The site considered here, on a shark or ray (Elasmobranchii) superoxide dismutase, posed a problem of mixed chemistry. Its loops and short helical stretch placed lysines and an arginine among several glutamates, with little hydrophobic surface between them. A nanobody binding there would have to accommodate both kinds of charge while finding something nonpolar to rest on. All structures and outcomes below are a model's predictions, plausible estimates rather than measurements.

Target sequence: MEIKAVCVLKDQHDVYPYVHDLSDPISGVNGVVVFESQANGQVLIKGTFTGLTRGKHGLHVCTFGNLFNGYHSVGPHFNPRKRIHGGQQDNERHVGDLGNVEANEDGVAEFQIEDQLISLSGIESIIGRAMVIQAEEDDLGKGENEESLSTGNAITGLAWGVIGIADVTAN

Starting nanobody: QVQLQESGGGLVQAGGSLRLSCAASGNTSDIYRMGWYRQAPGKEREFVAGITDTYTRYADSVKGRFTISRDNAKNTVYLQMNSLKPEDTAVYYCAAFDTVEGKFYWGQGTQVTVSS

In silico complex, binder last:
Amino acid sequence: MEIKAVCVLKDQHDVYPYVHDLSDPISGVNGVVVFESQANGQVLIKGTFTGLTRGKHGLHVCTFGNLFNGYHSVGPHFNPRKRIHGGQQDNERHVGDLGNVEANEDGVAEFQIEDQLISLSGIESIIGRAMVIQAEEDDLGKGENEESLSTGNAITGLAWGVIGIADVTAN
Amino acid sequence: QVQLQESGGGLVQAGGSLRLSCAASGNTSDIYRMGWYRQAPGKEREFVAGITDTYTRYADSVKGRFTISRDNAKNTVYLQMNSLKPEDTAVYYCAAFDTVEGKFYWGQGTQVTVSS
Repeated sequence: MEIKAVCVLKDQHDVYPYVHDLSDPISGVNGVVVFESQANGQVLIKGTFTGLTRGKHGLHVCTFGNLFNGYHSVGPHFNPRKRIHGGQQDNERHVGDLGNVEANEDGVAEFQIEDQLISLSGIESIIGRAMVIQAEEDDLGKGENEESLSTGNAITGLAWGVIGIADVTAN
Repeated sequence: QVQLQESGGGLVQAGGSLRLSCAASGNTSDIYRMGWYRQAPGKEREFVAGITDTYTRYADSVKGRFTISRDNAKNTVYLQMNSLKPEDTAVYYCAAFDTVEGKFYWGQGTQVTVSS
């Protein structure tokens, strides 16, 4: 079965009736990431972000799709296989580790990834979990300290959203 | 709780070799990555070598001279240190990374002293 999913990422500070951390700055970052299961077992990931500072920004799938307190309630990087943090191209990574996206001088990042670890079906499905794009560049685990092996030293969320099932005919 | 016990340190002449061992005990179910770090007097603790099921990684200063290996049946990690230099003198710490808590467990350290 071919499955599509979509995540709309925003700085979602205005969540009524829930309480959120009002001290978080408003980033103005927006994004859309589309996922499509492929016949070869990979997932095609395409996305666009606007409002970013120029340079690299960490992007990952979180354990929970719980946005009760913005990105503070989404949990750690999705890590069902109990690995250490790495880059998207690394054999040693969390399932949710999608590396960095790079924004140009206009604050726009456009990217396409083919990923072998994420799944849109089964027990490790990412559908219903959250994504976060972060202010910092992800160090891809190369820092070799606790934060590097857990988060890539990228911890400040700019925009987030829940990954939902999408219409397979959408264009 | 995870306990780590290092052994194999000591005094060695430059150009010599030592083999460090680190045995892990206690609740090791969430321990996946093990490694060695070292701290010379007046310096910060620095990474030396790390090992997981899928690969090994070394600090640039020790590549080609040090080899990390693991015996999973004994929950033991080793550091074979060859062609030792005086600048390798440090306390060597074993570290186990708990992938759930995102924290290191540390051994008490073993002294390695390389004399000229």

Residues are numbered sequentially along each chain, not by an antibody scheme, and all mutations were in the binder. At the start, the binder's CDR1 and CDR3 lay over target K82, R83, I84 and L149, with CDR3 also reaching E146. CDR2 faced target E92 and, with CDR1 and the framework, E144. Each candidate was made from the best design so far and ranked against it.

## Candidate 1: T28I and F104L

T28 in CDR1 had no lasting contact with the target. F104 in CDR3 lay against target N145, E146 and L149, and its backbone hydrogen-bonded to E146. The candidate ranked far lower, and no reliable binding mode was predicted. Leucine may have covered that surface poorly, but T28I could also have contributed.

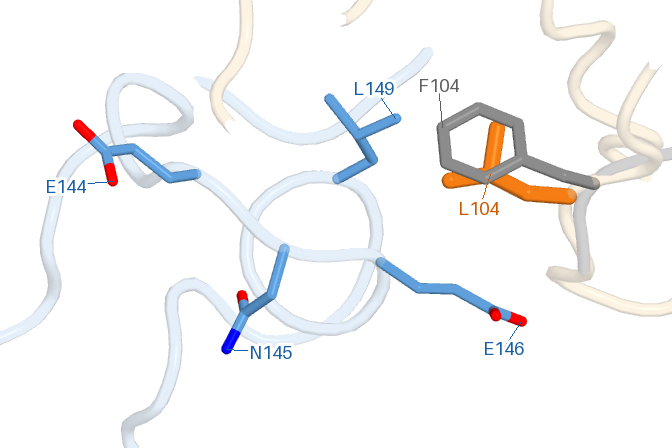
F104L near target E144, N145, E146 and L149, with the old side chain gray, the new one orange and target residues blue. The close-ups each come from a single predicted structure, whose polar contacts are dashed; the text counts only contacts that most of the models share.

## Candidate 2: F104M

Methionine alone replaced the ring that rested on target N145, E146 and L149. This design ranked far lower and could not be placed on the target with confidence. In the starting interface, a flexible chain apparently could not stand in for the rigid ring.

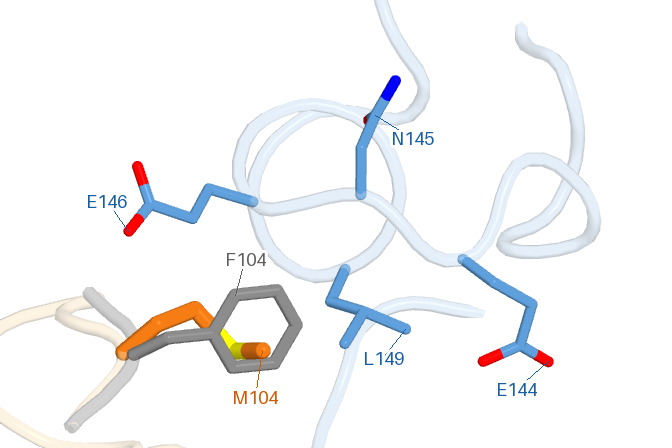
F104M, laid onto the starting design's pose, near target E144, N145, E146 and L149.

## Candidate 3: Y32E

Y32 in CDR1 both packed against and hydrogen-bonded to target R83 and E92. With glutamate there, the design ranked far lower, and its position on the target became uncertain. A carboxylate might have suited R83, but it removed the aromatic surface and probably put negative charge beside E92.

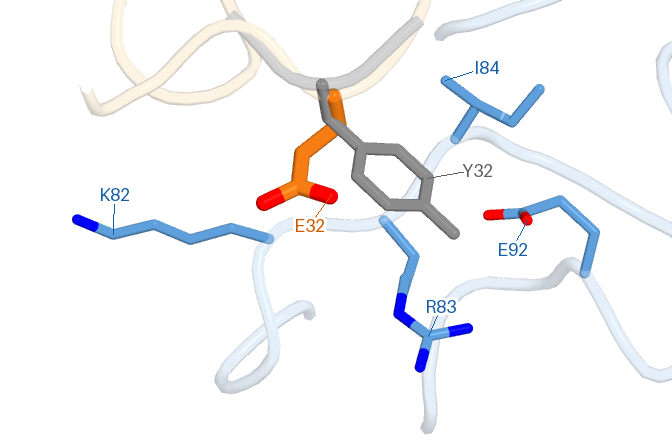
Y32E, laid onto the starting design's pose, near target K82, R83, I84 and E92.

## Candidate 4: F97Y

This mutation added a hydroxyl to a CDR3 ring that touched target I84, E146 and L149. The ranking hardly moved, and the starting design was kept. Y97 still met I84 and L149 and hydrogen-bonded to the L149 backbone, but left E146. Binder Y32 gained contact with target I84, while binder T99 lost R83. The gains and losses seem to have cancelled.

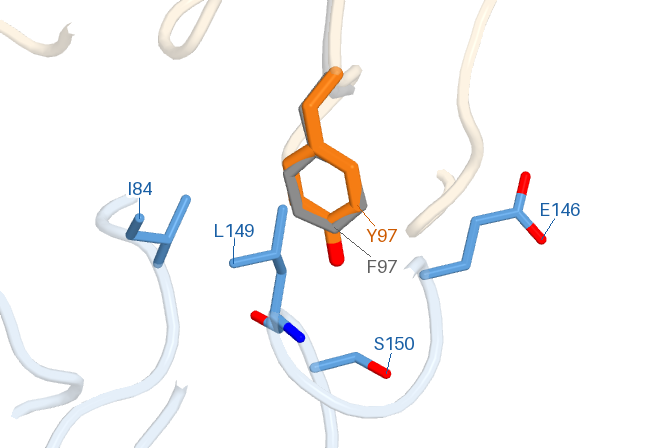
F97Y near target I84, E146, L149 and S150.

## Candidate 5: R33Y, T54L and F104M

R33 in CDR1 lay on target I84 and L149 and formed a salt bridge with E144. T54 in CDR2 hydrogen-bonded to target E92, and F104 covered target N145, E146 and L149. The combination ranked higher and became the best design so far.

Y33 kept I84 and L149 without the salt bridge, and L54 packed against E92. M104 retained E146, including the backbone hydrogen bond, and L149. A ring plausibly suited the hydrophobic pair better than arginine did. Since F104M alone had ranked far lower, its effect evidently depended on one or both accompanying mutations.

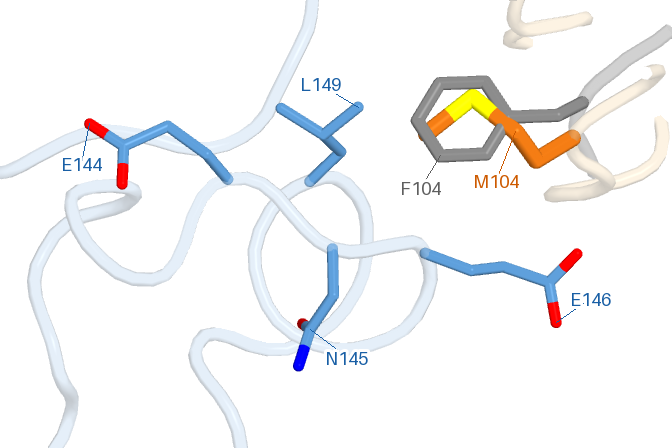
F104M near target E144, N145, E146 and L149.

## Candidate 6: L54T, T99G and M104L

L54 rested on target E92, and M104 on target E146 and L149. T99 in CDR3 touched target K82 and R83 and hydrogen-bonded to the K82 backbone. The result ranked far lower, with no dependable complex predicted. Glycine may have loosened CDR3 while removing a packing group, although the three effects could not be separated.

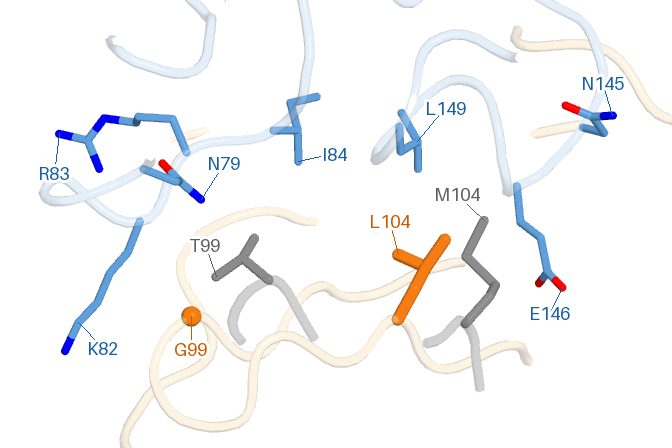
M104L and T99G near target N79, K82, R83, I84, N145, E146 and L149.

## Candidate 7: Y55V, R57D and M104N

In CDR2, Y55 lay against target I84 and E92. R57 hydrogen-bonded to the backbone of target G141, touched K142 and formed a salt bridge with E144. M104 sat on target E146 and L149. Together the mutations ranked far lower and left the binding mode unresolved. Aspartate would be expected to repel E144, and the other two mutations also removed packing surface.

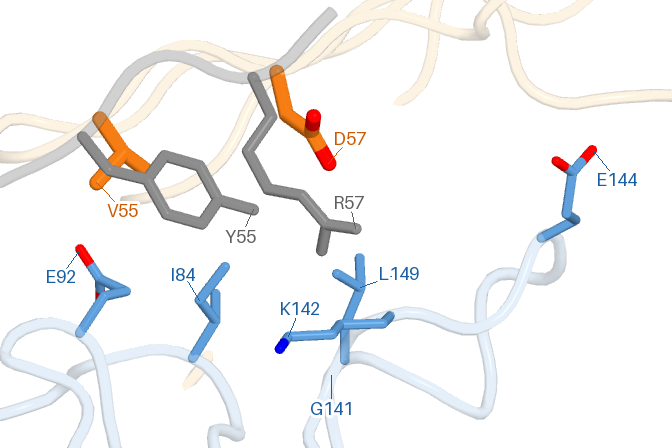
R57D and Y55V near target I84, E92, G141, K142, E144 and L149.

## Candidate 8: Y33F, L54N and F97V

Y33 and F97 shared target I84 and L149, with F97 also reaching S150, while L54 met target E92. This candidate ranked far lower, and no convincing placement emerged. Valine was perhaps too short to cover the hydrophobic patch, but the lost hydroxyl at 33 or the polar side chain at 54 may also have mattered.

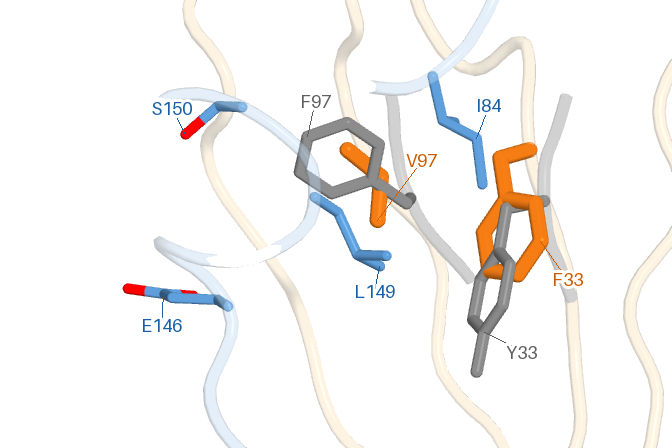
F97V and Y33F near target I84, E146, L149 and S150.

## Candidate 9: Y32M and Y55P

Both tyrosines touched target I84 and E92, and Y32 also lay on R83 and hydrogen-bonded to E92. Replacing them gave a design that ranked far lower. M32 met only target K82, P55 made no sustained contact, and binder R57 stopped packing against target E144. The loss of coverage around E92 was a likely cause, and proline may have distorted CDR2.

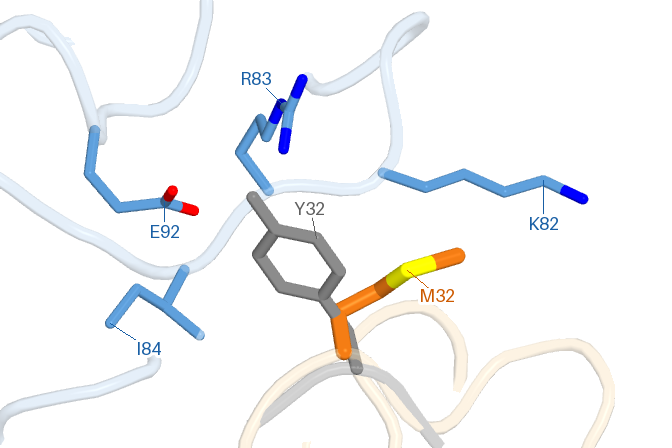
Y32M near target K82, R83, I84 and E92.

## Candidate 10: T99V

T99 touched target K82 and R83 and hydrogen-bonded to the K82 backbone. Valine, similar in shape but lacking the hydroxyl, ranked higher and was carried forward. V99 simply packed against K82. The hydrogen bond was thus dispensable, perhaps because a nonpolar group suited the lysine's hydrocarbon stem and cost less to remove from water.

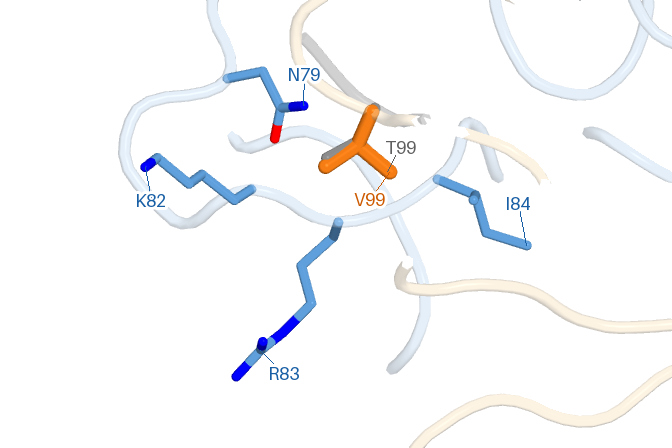
T99V near target N79, K82, R83 and I84.

## Candidate 11: Y33R, L54I and M104F

Y33 lay on target I84 and L149, L54 on target R83 and E92, and M104 on target N145, E146 and L149. The candidate, which restored two starting residues, ranked lower. R33 regained the salt bridge to E144, I54 touched target N91 and E92, and F104 matched the methionine's contacts. Binder V100 lost target K82. The salt bridge evidently did not offset the other changes.

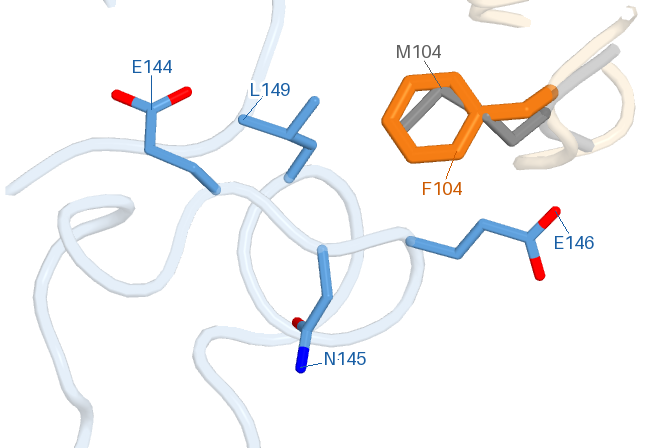
M104F near target E144, N145, E146 and L149.

## Candidate 12: M104N

M104 packed against target N145, E146 and L149, with a backbone hydrogen bond to E146. With asparagine as the only change, the design ranked far lower. N104 kept only packing with E146, and the interface shifted. Binder D30 lost its salt bridge to target K82, and Y32 left target I84. Binder F47 and R57 found new backbone hydrogen bonds and Y37 lost one, while binder E46 came close to the like-charged target E144. A short polar side chain probably could not hold CDR3 against L149.

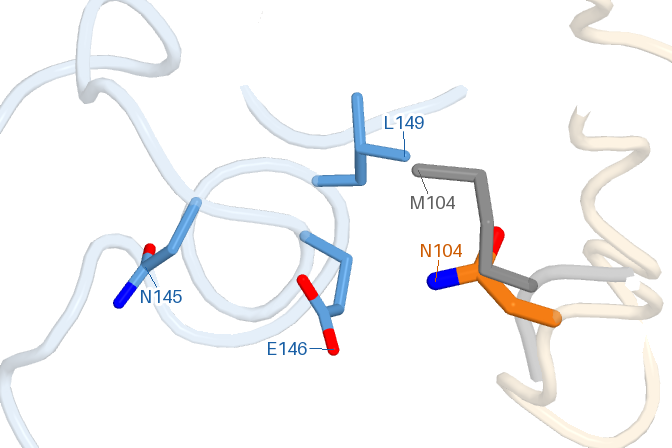
M104N near target N145, E146 and L149.

## Candidate 13: L54T, K103R and M104F

L54 lay against target R83 and E92, K103 in CDR3 only grazed target E146, and M104 covered target N145, E146 and L149. This set ranked lower than the best design so far. T54 hydrogen-bonded to E92, while R103 and F104 reproduced their predecessors' contacts. The loss of leucine's packing was the most visible change, though it was not tested alone.

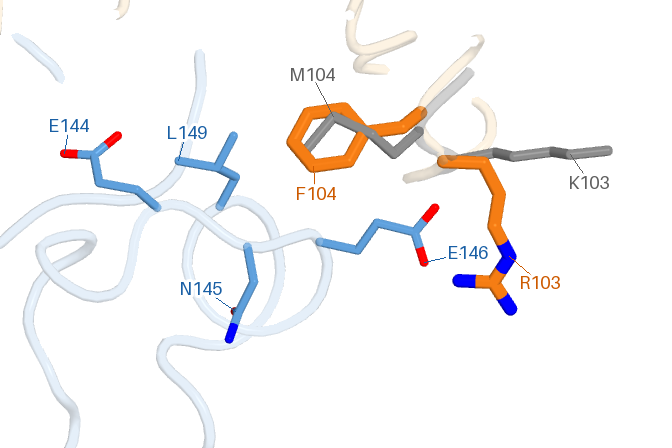
M104F and K103R near target E144, N145, E146 and L149.

## Candidate 14: R57H

R57 spanned the backbone of target G141, K142 and a salt bridge with E144. Histidine in its place ranked lower. H57 made only a hydrogen bond to E144, although binder V99 gained contact with target R83. The shorter, largely neutral side chain probably could not reach along this loop as arginine had.

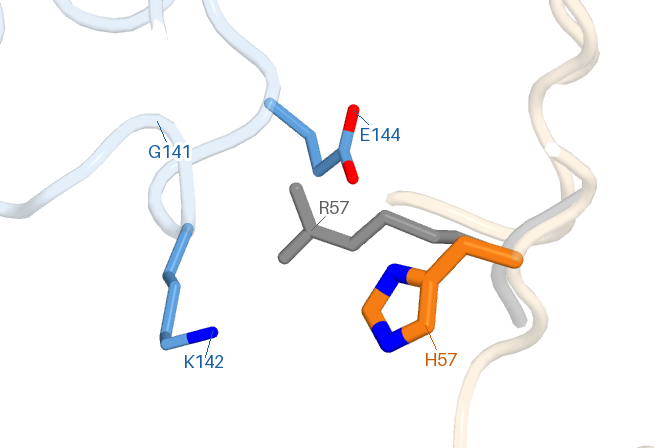
R57H near target G141, K142 and E144.

## Candidate 15: Y55L and K103L

Y55 touched target I84 and E92, whereas K103 had only marginal contact with target E146. The pair ranked higher, giving a new best design so far. L55 packed against E92 alone, and L103 had no persistent target contact. Binder Y37 lost its hydrogen bond to the backbone of target E144, and R57 lost its packing and salt bridge with that residue. These contacts did not explain the gain, and neither mutation could be credited separately.

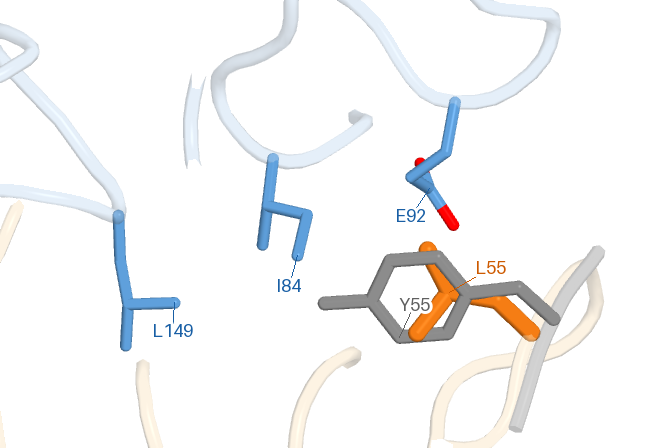
Y55L near target I84, E92 and L149.

## Candidate 16: Y32F and T52S

Y32 and the CDR2 residue T52 each packed against target I84 and E92 and hydrogen-bonded to E92; Y32 also touched R83. Although chemically conservative, the two mutations ranked far lower. F32 met only target K82, and S52 kept its hydrogen bond but lost its packing. Binder L54 and F97 picked up target R83 and I84, respectively. The tyrosine hydroxyl may have held the ring in place, but the missing threonine methyl could also have counted.

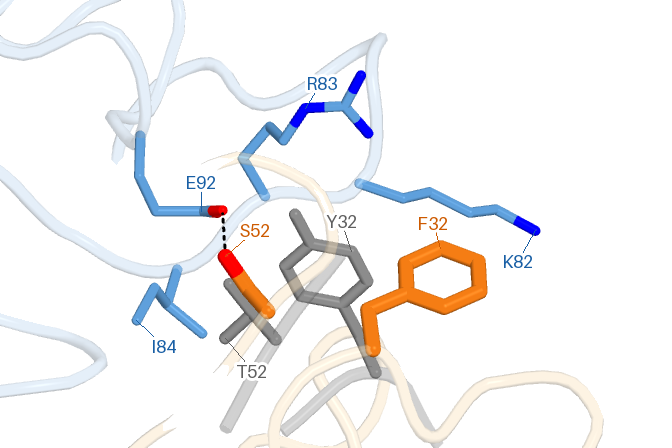
Y32F and T52S near target K82, R83, I84 and E92.

## Candidate 17: Y33L and L55K

Y33 lay across target I84 and L149, and L55 against target E92. The resulting design ranked far lower. L33 reached only I84, and K55 touched E92 without forming a salt bridge. Binder F97 gained contact with I84, while binder T52 lost it. Leucine was probably too short to span the hydrophobic pair, and lysine may have added an unpaired charge.

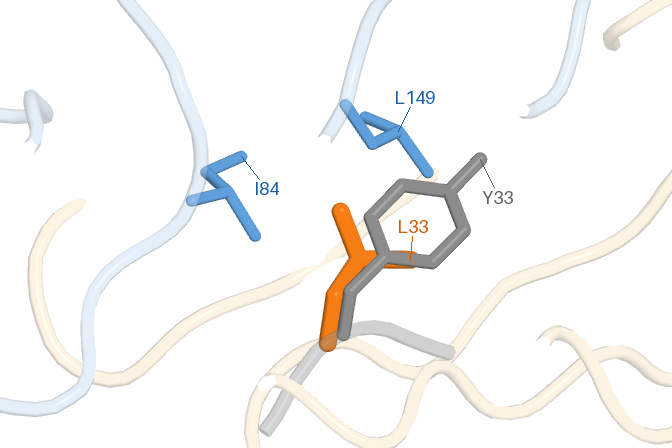
Y33L near target I84 and L149.

## The resulting design

Candidate 15 was the best overall. It carried R33Y, T54L, Y55L, T99V, K103L and F104M, ranked far higher than the starting design, and had a confidently predicted interface.

Final nanobody: QVQLQESGGGLVQAGGSLRLSCAASGNTSDIYYMGWYRQAPGKEREFVAGITDLLTRYADSVKGRFTISRDNAKNTVYLQMNSLKPEDTAVYYCAAFDVVEGLMYWGQGTQVTVSS

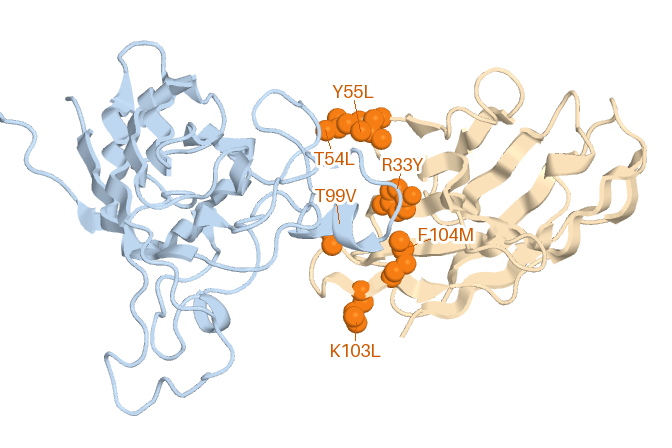
The final complex, with the target pale blue, the binder pale orange and the side chains that differ from the start as orange spheres.

Despite the site's many charges, the predictions favored largely nonpolar packing around a few polar anchors. Target I84 and L149 were best served by long or aromatic side chains: tyrosine at binder position 33, phenylalanine or tyrosine at 97, and methionine at 104, the last only alongside other mutations. At target E92, the favored arrangement was hydrogen bonds from binder Y32 and T52, with leucines at 54 and 55 packed alongside. Target K82 paired with binder D30 and lay against valines at 99 and 100. Arginine was preferred at binder position 57, where it reached the backbone of target G141, while framework F47 rested on target E144.

The predictions argued against replacing binder Y32, placing a short polar residue at 104, or introducing acidic side chains near the target's glutamates. Smaller side chains at 33 and 97 also appeared only in designs that ranked lower, though always with other mutations. Extra polar contacts were no guarantee of better predicted binding, since the best design had given up both starting salt bridges to target E144.